The target is the N-terminal domain-containing protein of the AbiEi antitoxin family of transcriptional regulators, from Pseudomonadota, and the sequence used here may represent a single domain. The binding site is built mainly from helices, with contributions from neighbouring loops, and presents aliphatic and aromatic side chains interspersed with lysines.

Target sequence: MPEGAGFDQLDMVFQGLASLSPRKLMALLSNCRKVKVIRLFFVFADRHGHAWLKHLDKSKLDFGKGDRQLVKGGKIHPTYRITVPTEFVTMGQGSDDA

The starting design is a minibinder of 86 residues: QKIDPDLLDAGKVLIRAMLLDQIDNGKKEAIVKIPIGSFRLEAVLSDKGVKVSLFEENGKKPLKSVIIPKSSKNFLKKVLSWEFNQ

The two are predicted to dock like this:
């Protein structure tokens, strides 16, 4: 199975999550202690532009420092500085704009 | 490793969010599934609480599971923060 298959599946899940509570999402993300998971969440979230995204306060989350490797041989995401499959840097619903 | 731990952890965040959304919408019963490569996370909301399980994609027996009874003190907080036993 290609390394990107899990990414595509999670991306499809994110596409369908139009009605999440920003307050409860902040609580979830603030309980998350893994920098790569927080970064990966926003790699997916930025692609779909759901209304709740605008209400998340990234300054209250710990994104850590430095580049992080998630996908061996992948490309570094320009905003979140984690390696992802190439199509997640430049492709998807939101990649044309950002 | 059999499953990418970072993708699994992202999936856990998603299934927690989906469960909270179902509960906030007044659902008394729901099944939520998230595929992660050759695995899937599955959460069952019922009148007894929440059960979250990790399966191989086509598996019938969970590799791991956790139960959050509705009678638990701080039930919603536990829905936000559960972990498998490993």
């Amino acid at each position: 199975m290609p390394e990107g298959a899990g990414f595509d599946q999670l991306d499809m899940v994110f596409q369908g999550l139009a009605s999440l509570s920003p307050r409860k999402l902040m609580a979830l993300l603030s309980n998350c202690r893994k920098v790569k998971v927080i970064r990966l969440f926003f790699v997916f979230a930025d692609r779909h532009g759901h209304a709740w995204l605008k209400h998340l306060d990234k300054s209250k989350l710990d994104f850590g420092k430095g580049d992080r490797q998630l996908v061996k041989g992948g490309k570094i995401h320009p905003t979140y500085r984690i390696t992802v499959p190439t199509e997640f840097v430049t492709m998807g619903q939101g990649s044309d704009d950002a | 490793q059999k499953i990418d731990p970072d993708l699994l952890d992202a999936g856990k965040v998603l299934i927690r969010a989906m469960l909270l959304d179902q509960i906030d919408n007044g659902k008394k019963e729901a099944i939520v599934k998230i595929p992660i490569g050759s695995f899937r996370l599955e959460a069952v909301l019922s009148d007894k609480g929440v059960k979250v399980s990790l399966f191989e994609e086509n598996g019938k027996k969970p590799l791991k599971s956790v139960i959050i009874p509705k009678s638990s003190k701080n039930f919603l907080k536990k829905v936000l923060s559960w972990e498998f036993n490993q």

Most of the binder's contacts come from its first helix, with others from the first strand, a nearby loop and the second helix. All structures and binding outcomes described here are computed, and none has been measured experimentally. Each variant carries one mutation in the binder and is compared with the reference, meaning the best design up to that point, which is initially the starting design.

## Variant 1: D24E

The mutation D24E, in the first helix, leaves predicted binding about the same. The original aspartate lies against target K24 and forms a salt bridge with it, and the glutamate does both as well. Lysine is long and flexible, so it can probably accommodate a carboxylate held one methylene further from the backbone. The starting design remains the reference.

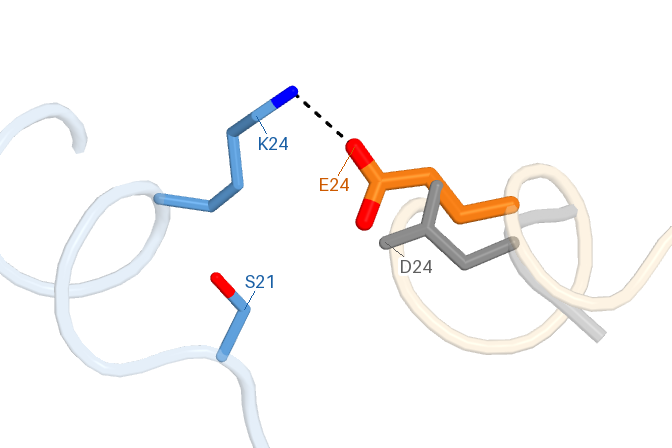
Binder mutation D24E beside target S21 and K24, with the old side chain in gray, the new one in orange and target residues in blue, as in every close-up. Dashes in these pictures mark polar contacts in a single prediction; the text goes by what most predictions agree on, which may be fewer bonds.

## Variant 2: L80M

With L80M, in the second helix, the design is predicted to bind much more tightly. The leucine contacts target L28, whereas the methionine keeps that contact and also reaches target A27. Methionine is similarly hydrophobic but longer, unbranched and more flexible, which may let it settle across this nonpolar stretch of target helix. The gain is large for so modest a change in contacts, which may therefore be only part of the explanation. L80M is carried forward in the new reference.

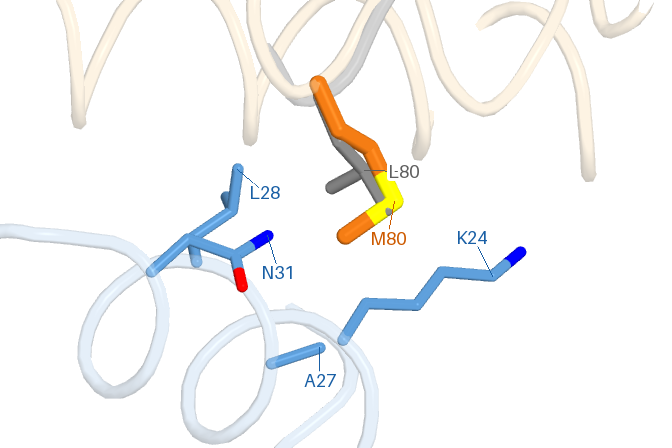
Binder mutation L80M with target K24, A27, L28 and N31.

## Variant 3: D9Y

D9Y, in the first helix, is predicted to weaken binding greatly. The aspartate rests against target K34 and V37 and pairs with the charge of K34. Tyrosine still touches these residues and adds target C32, but it cannot form the salt bridge. Placing a bulky, neutral ring where a small acid sat beside a lysine plausibly costs more than the added contact returns, although the effects of size and charge cannot be separated here. The reference keeps D9.

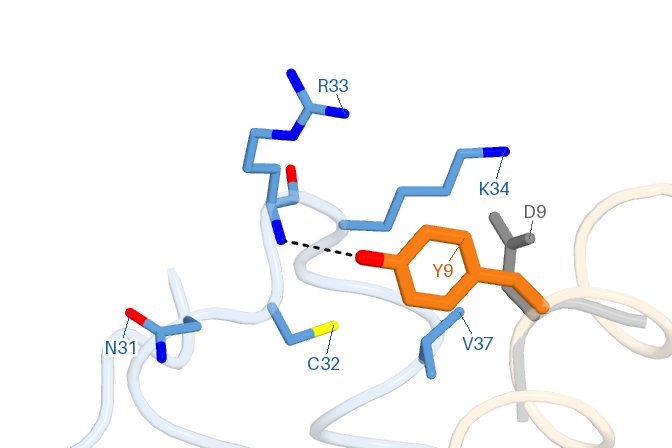
Binder mutation D9Y with target N31, C32, R33, K34 and V37.

## Variant 4: D24W

Predicted binding is far weaker with D24W. The aspartate forms a salt bridge with target K24, but the tryptophan variant yields no reliable model of the complex, so its contacts cannot be described. Since glutamate is tolerated at this position, the likely cause is the loss of negative charge, the bulk of the indole ring, or both. The mutation is discarded.

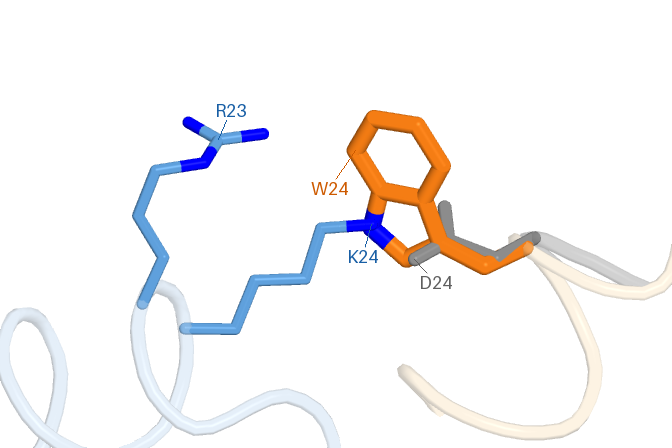
Binder mutation D24W near target R23 and K24, with the variant superimposed on the earlier design's pose.

## Variant 5: R16K

R16K, also in the first helix, makes no appreciable difference to predicted binding. Arginine and lysine both lie against target L28. A leucine offers no partner for a charged group, so the contact probably depends on the hydrocarbon stem that these side chains share. The reference is unchanged.

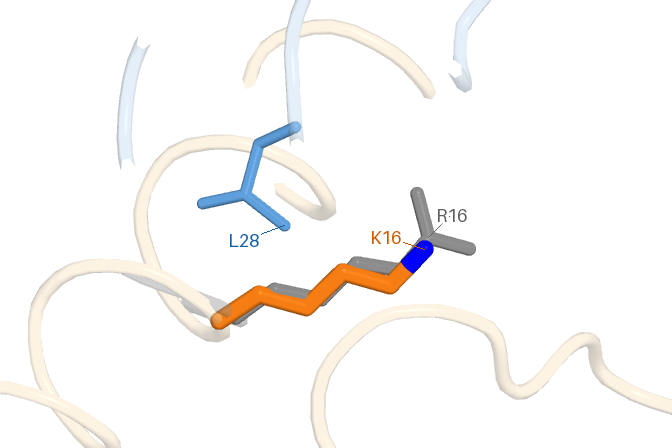
Binder mutation R16K next to target L28.

## Variant 6: G37N

The variant G37N, altered in the loop after the first strand, is predicted to bind about as well as the reference. The glycine makes a backbone hydrogen bond to target Q9, and the asparagine preserves it, as is reasonable for a bond that needs no side chain. Elsewhere, binder L7 gains a contact with target L10, without evident benefit. G37 is retained.

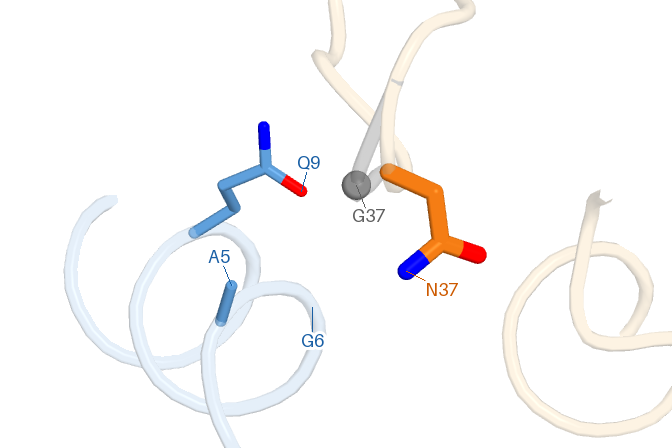
Binder mutation G37N with target A5, G6 and Q9.

## Variant 7: D9E

D9E is expected neither to help nor to hurt. Glutamate stays in contact with target K34 and V37, but the salt bridge that aspartate makes with K34 is absent from the model. Binder L7 again picks up target L10. The neutral result suggests that losing the salt bridge does not by itself account for the D9Y outcome. Glutamate may be acceptable because it remains acidic and is much less bulky than tyrosine. The reference stays as it is.

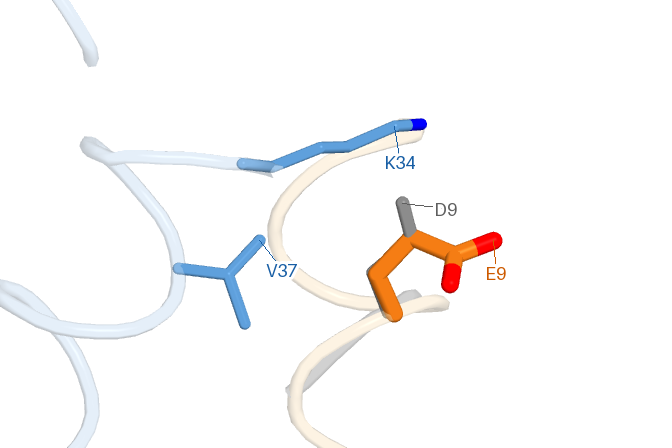
Binder mutation D9E beside target K34 and V37.

## Variant 8: L7I

Predicted binding holds steady with L7I, near the start of the first helix. In the reference the leucine contacts target F7, and the isoleucine keeps this contact while also touching target L70. The two residues are isomers of similar hydrophobicity, and this part of the site appears indifferent to where the side chain branches. The mutation is not carried forward.

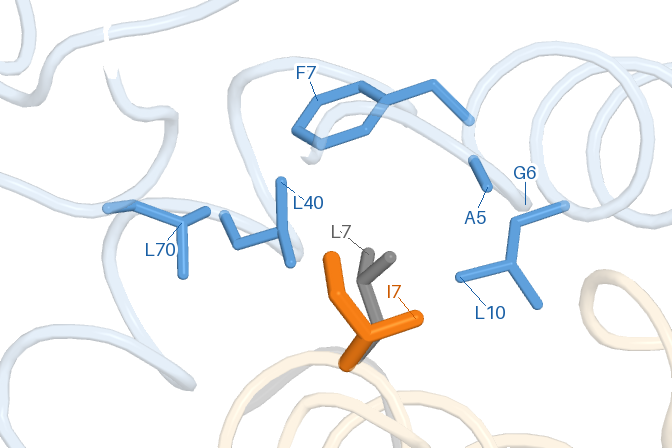
Binder mutation L7I among target A5, G6, F7, L10, L40 and L70.

## Variant 9: D4W

D4W, in the loop preceding the first helix, has essentially no effect on predicted binding. The aspartate only grazes target M1 and L70, and the tryptophan finds no consistent contact with the target, although binder L7 once more meets target L10. Position 4 seems to lie at the margin of the interface, where even a drastic change in size and charge matters little. The reference keeps D4.

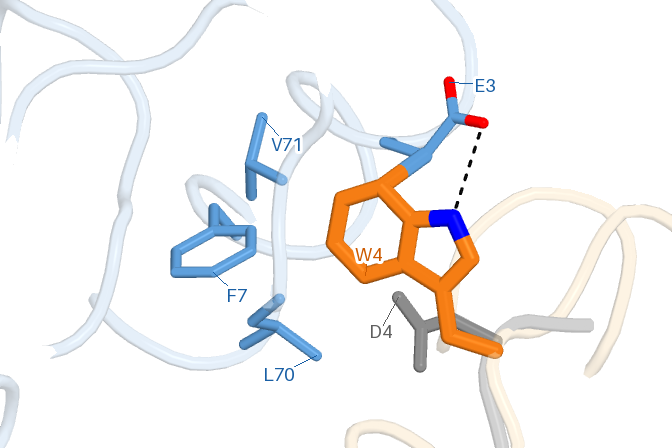
Binder mutation D4W near target E3, F7, L70 and V71.

## Variant 10: V13I

V13I, midway along the first helix, is predicted to strengthen binding. The valine makes only glancing contact with target L28, L29, V37 and F41, whereas the isoleucine packs properly against target C32 and F41. Isoleucine keeps the branched shape of valine and adds one carbon, which probably helps fill a hydrophobic space that valine leaves loosely occupied. Nearby contacts also shift, as binder D6 gains target V37 and binder L20 loses target L28. The reference becomes L80M/V13I.

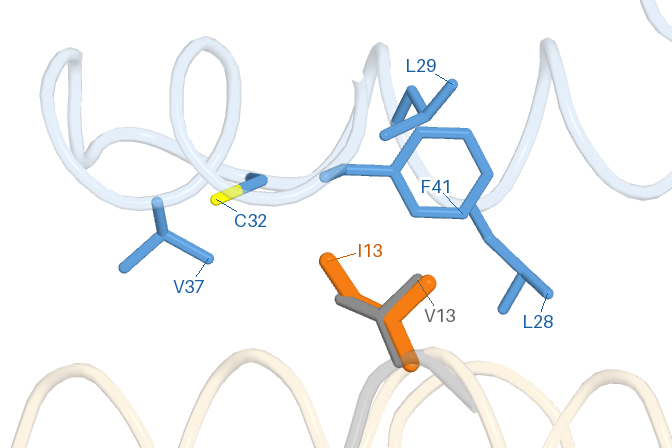
Binder mutation V13I with target L28, L29, C32, V37 and F41.

## Variant 11: D9E with I13 present

Introduced into the updated reference, D9E again leaves predicted binding roughly level. This time the glutamate touches only target V37, giving up both the salt bridge and the packing that aspartate has with target K34. The result supports the inference that direct pairing with K34 is dispensable, at least when the replacement is another acid. D9 stays in the reference.

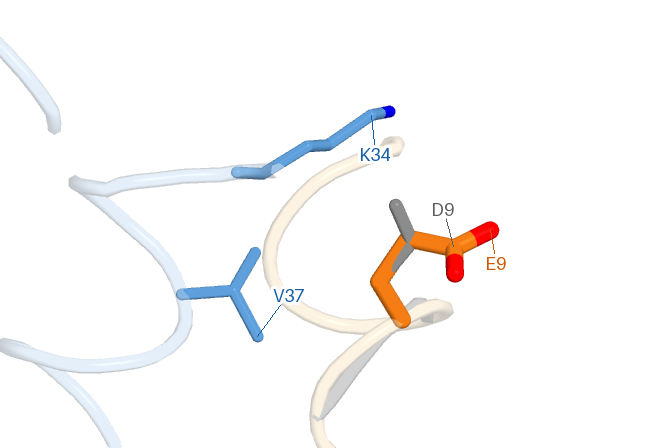
Binder mutation D9E, made in the L80M/V13I background, beside target K34 and V37.

## Variant 12: D9P

The D9P variant is predicted to bind far worse. Whereas aspartate sits against target K34 and V37, the proline variant cannot be placed on the target with confidence. Proline lacks the amide hydrogen needed for helical hydrogen bonding and restricts the backbone, so it may distort the helix that carries most of the interface. It also removes the negative charge, which both tolerated residues at this position possess. The mutation is rejected.

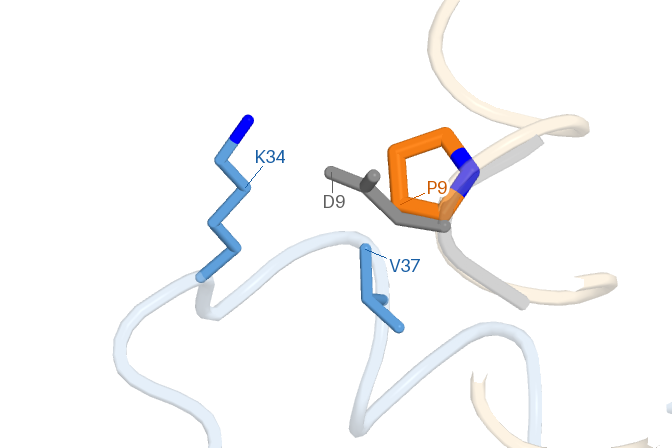
Binder mutation D9P with target K34 and V37.

## Variant 13: M18E

M18E, in the first helix, is expected to hurt binding severely. The methionine packs against target L17, while the glutamate merely brushes target L17 and L20. Binder L14 gains a contact with target L17, which evidently does not compensate. These target leucines offer nothing to balance a carboxylate, so the likely costs are lost hydrophobic packing and a charge held beside a nonpolar surface. The reference retains M18.

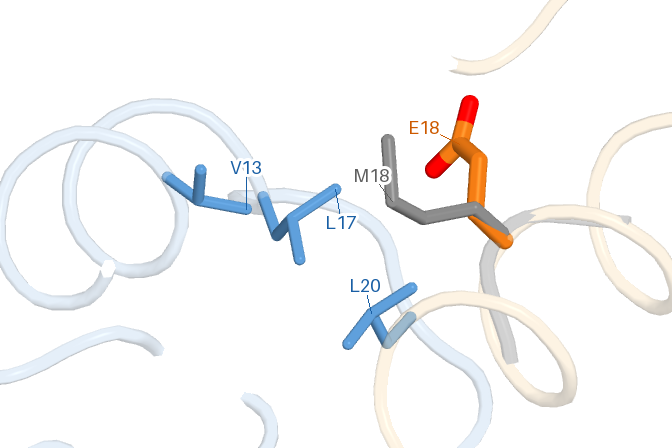
Binder mutation M18E near target V13, L17 and L20.

## Variant 14: L20I

With L20I, further along the same helix, predicted binding is little changed. Leucine and isoleucine both rest against target K24, presumably along its hydrocarbon stem. Binder M80 meanwhile exchanges its contact with target A27 for one with target K24, which suggests that the methionine need not touch A27 specifically. The mutation is not adopted.

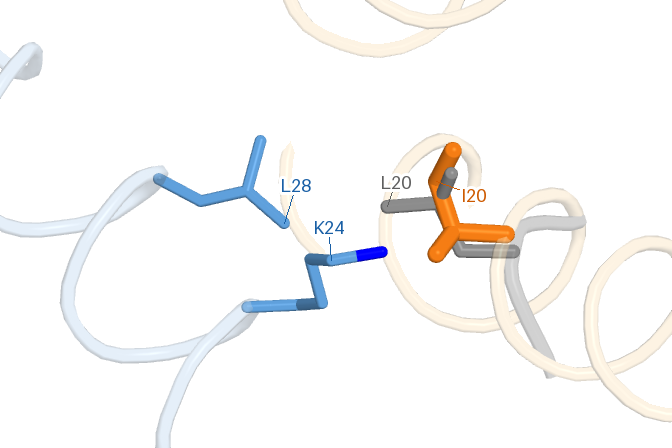
Binder mutation L20I with target K24 and L28.

## Variant 15: G37S

G37S is predicted to bind neither better nor worse than the reference. Serine maintains the backbone hydrogen bond that glycine makes to target Q9 and adds a contact with target A5. Together with G37N, this indicates that the loop accepts a small polar side chain but gains little from it. The reference keeps its glycine.

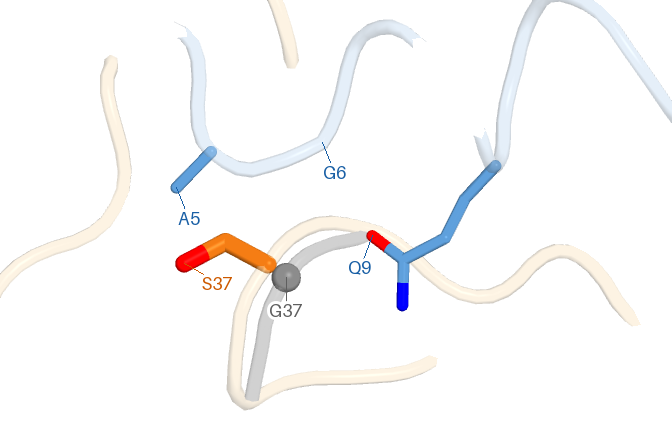
Binder mutation G37S with target A5, G6 and Q9.

## Variant 16: A10L

With A10L, in the first helix, the design is predicted to bind better. The alanine scarcely reaches target L10, V37 and L40, whereas the leucine packs against target F14, L40, F41 and F44. It appears to fill a largely aromatic pocket that a methyl group leaves open, and leucine is also well suited to a helix. Binder L7 loses its contact with target G6 and binder I13 its contact with target F41, but the newly buried surface seems to outweigh these losses. A10L is carried forward.

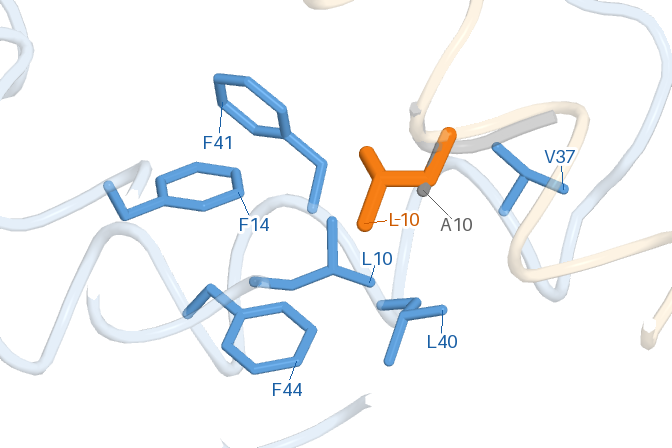
Binder mutation A10L among target L10, F14, V37, L40, F41 and F44.

## Final design and preferences of the target

The best design overall is L80M/V13I/A10L. It is predicted to bind far more tightly than the starting design, and its interface is modelled with confidence.

Final sequence: QKIDPDLLDLGKILIRAMLLDQIDNGKKEAIVKIPIGSFRLEAVLSDKGVKVSLFEENGKKPLKSVIIPKSSKNFLKKVMSWEFNQ

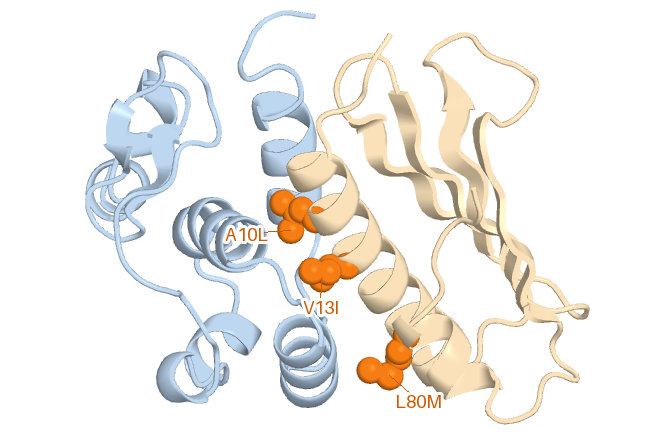
The final complex, with the target in pale blue, the binder in pale orange and the side chains that differ from the start as orange spheres.

The predictions favor a binder whose first helix presents well-fitted hydrophobic side chains. They favor leucine at binder position 10, against target F14, L40, F41 and F44, isoleucine at position 13, against target C32, and methionine at position 18, against target L17. From the second helix, methionine at position 80 is strongly preferred to leucine beside target L28. Binder L14 and A17 also contact target F14 and L20, respectively, although neither is varied here.

Around this core, the predictions favor an acid at binder position 9, near target K34, and at position 24, near target K24, with aspartate and glutamate about equivalent. Binder D6 forms a further, untested salt bridge with target K36. There is more freedom at binder positions 7 and 20, which take leucine or isoleucine, at position 16, which takes arginine or lysine, and at the peripheral position 4. Position 37 accepts glycine, asparagine or serine, all of which preserve the backbone hydrogen bond to target Q9.

The changes to avoid, according to these predictions, are large aromatics in place of the acids at binder positions 9 and 24, proline at position 9 within the helix, and a negative charge at position 18. Extra contact does not always improve predicted binding, and it helps most clearly where a slightly larger nonpolar side chain meets an underfilled hydrophobic part of the target.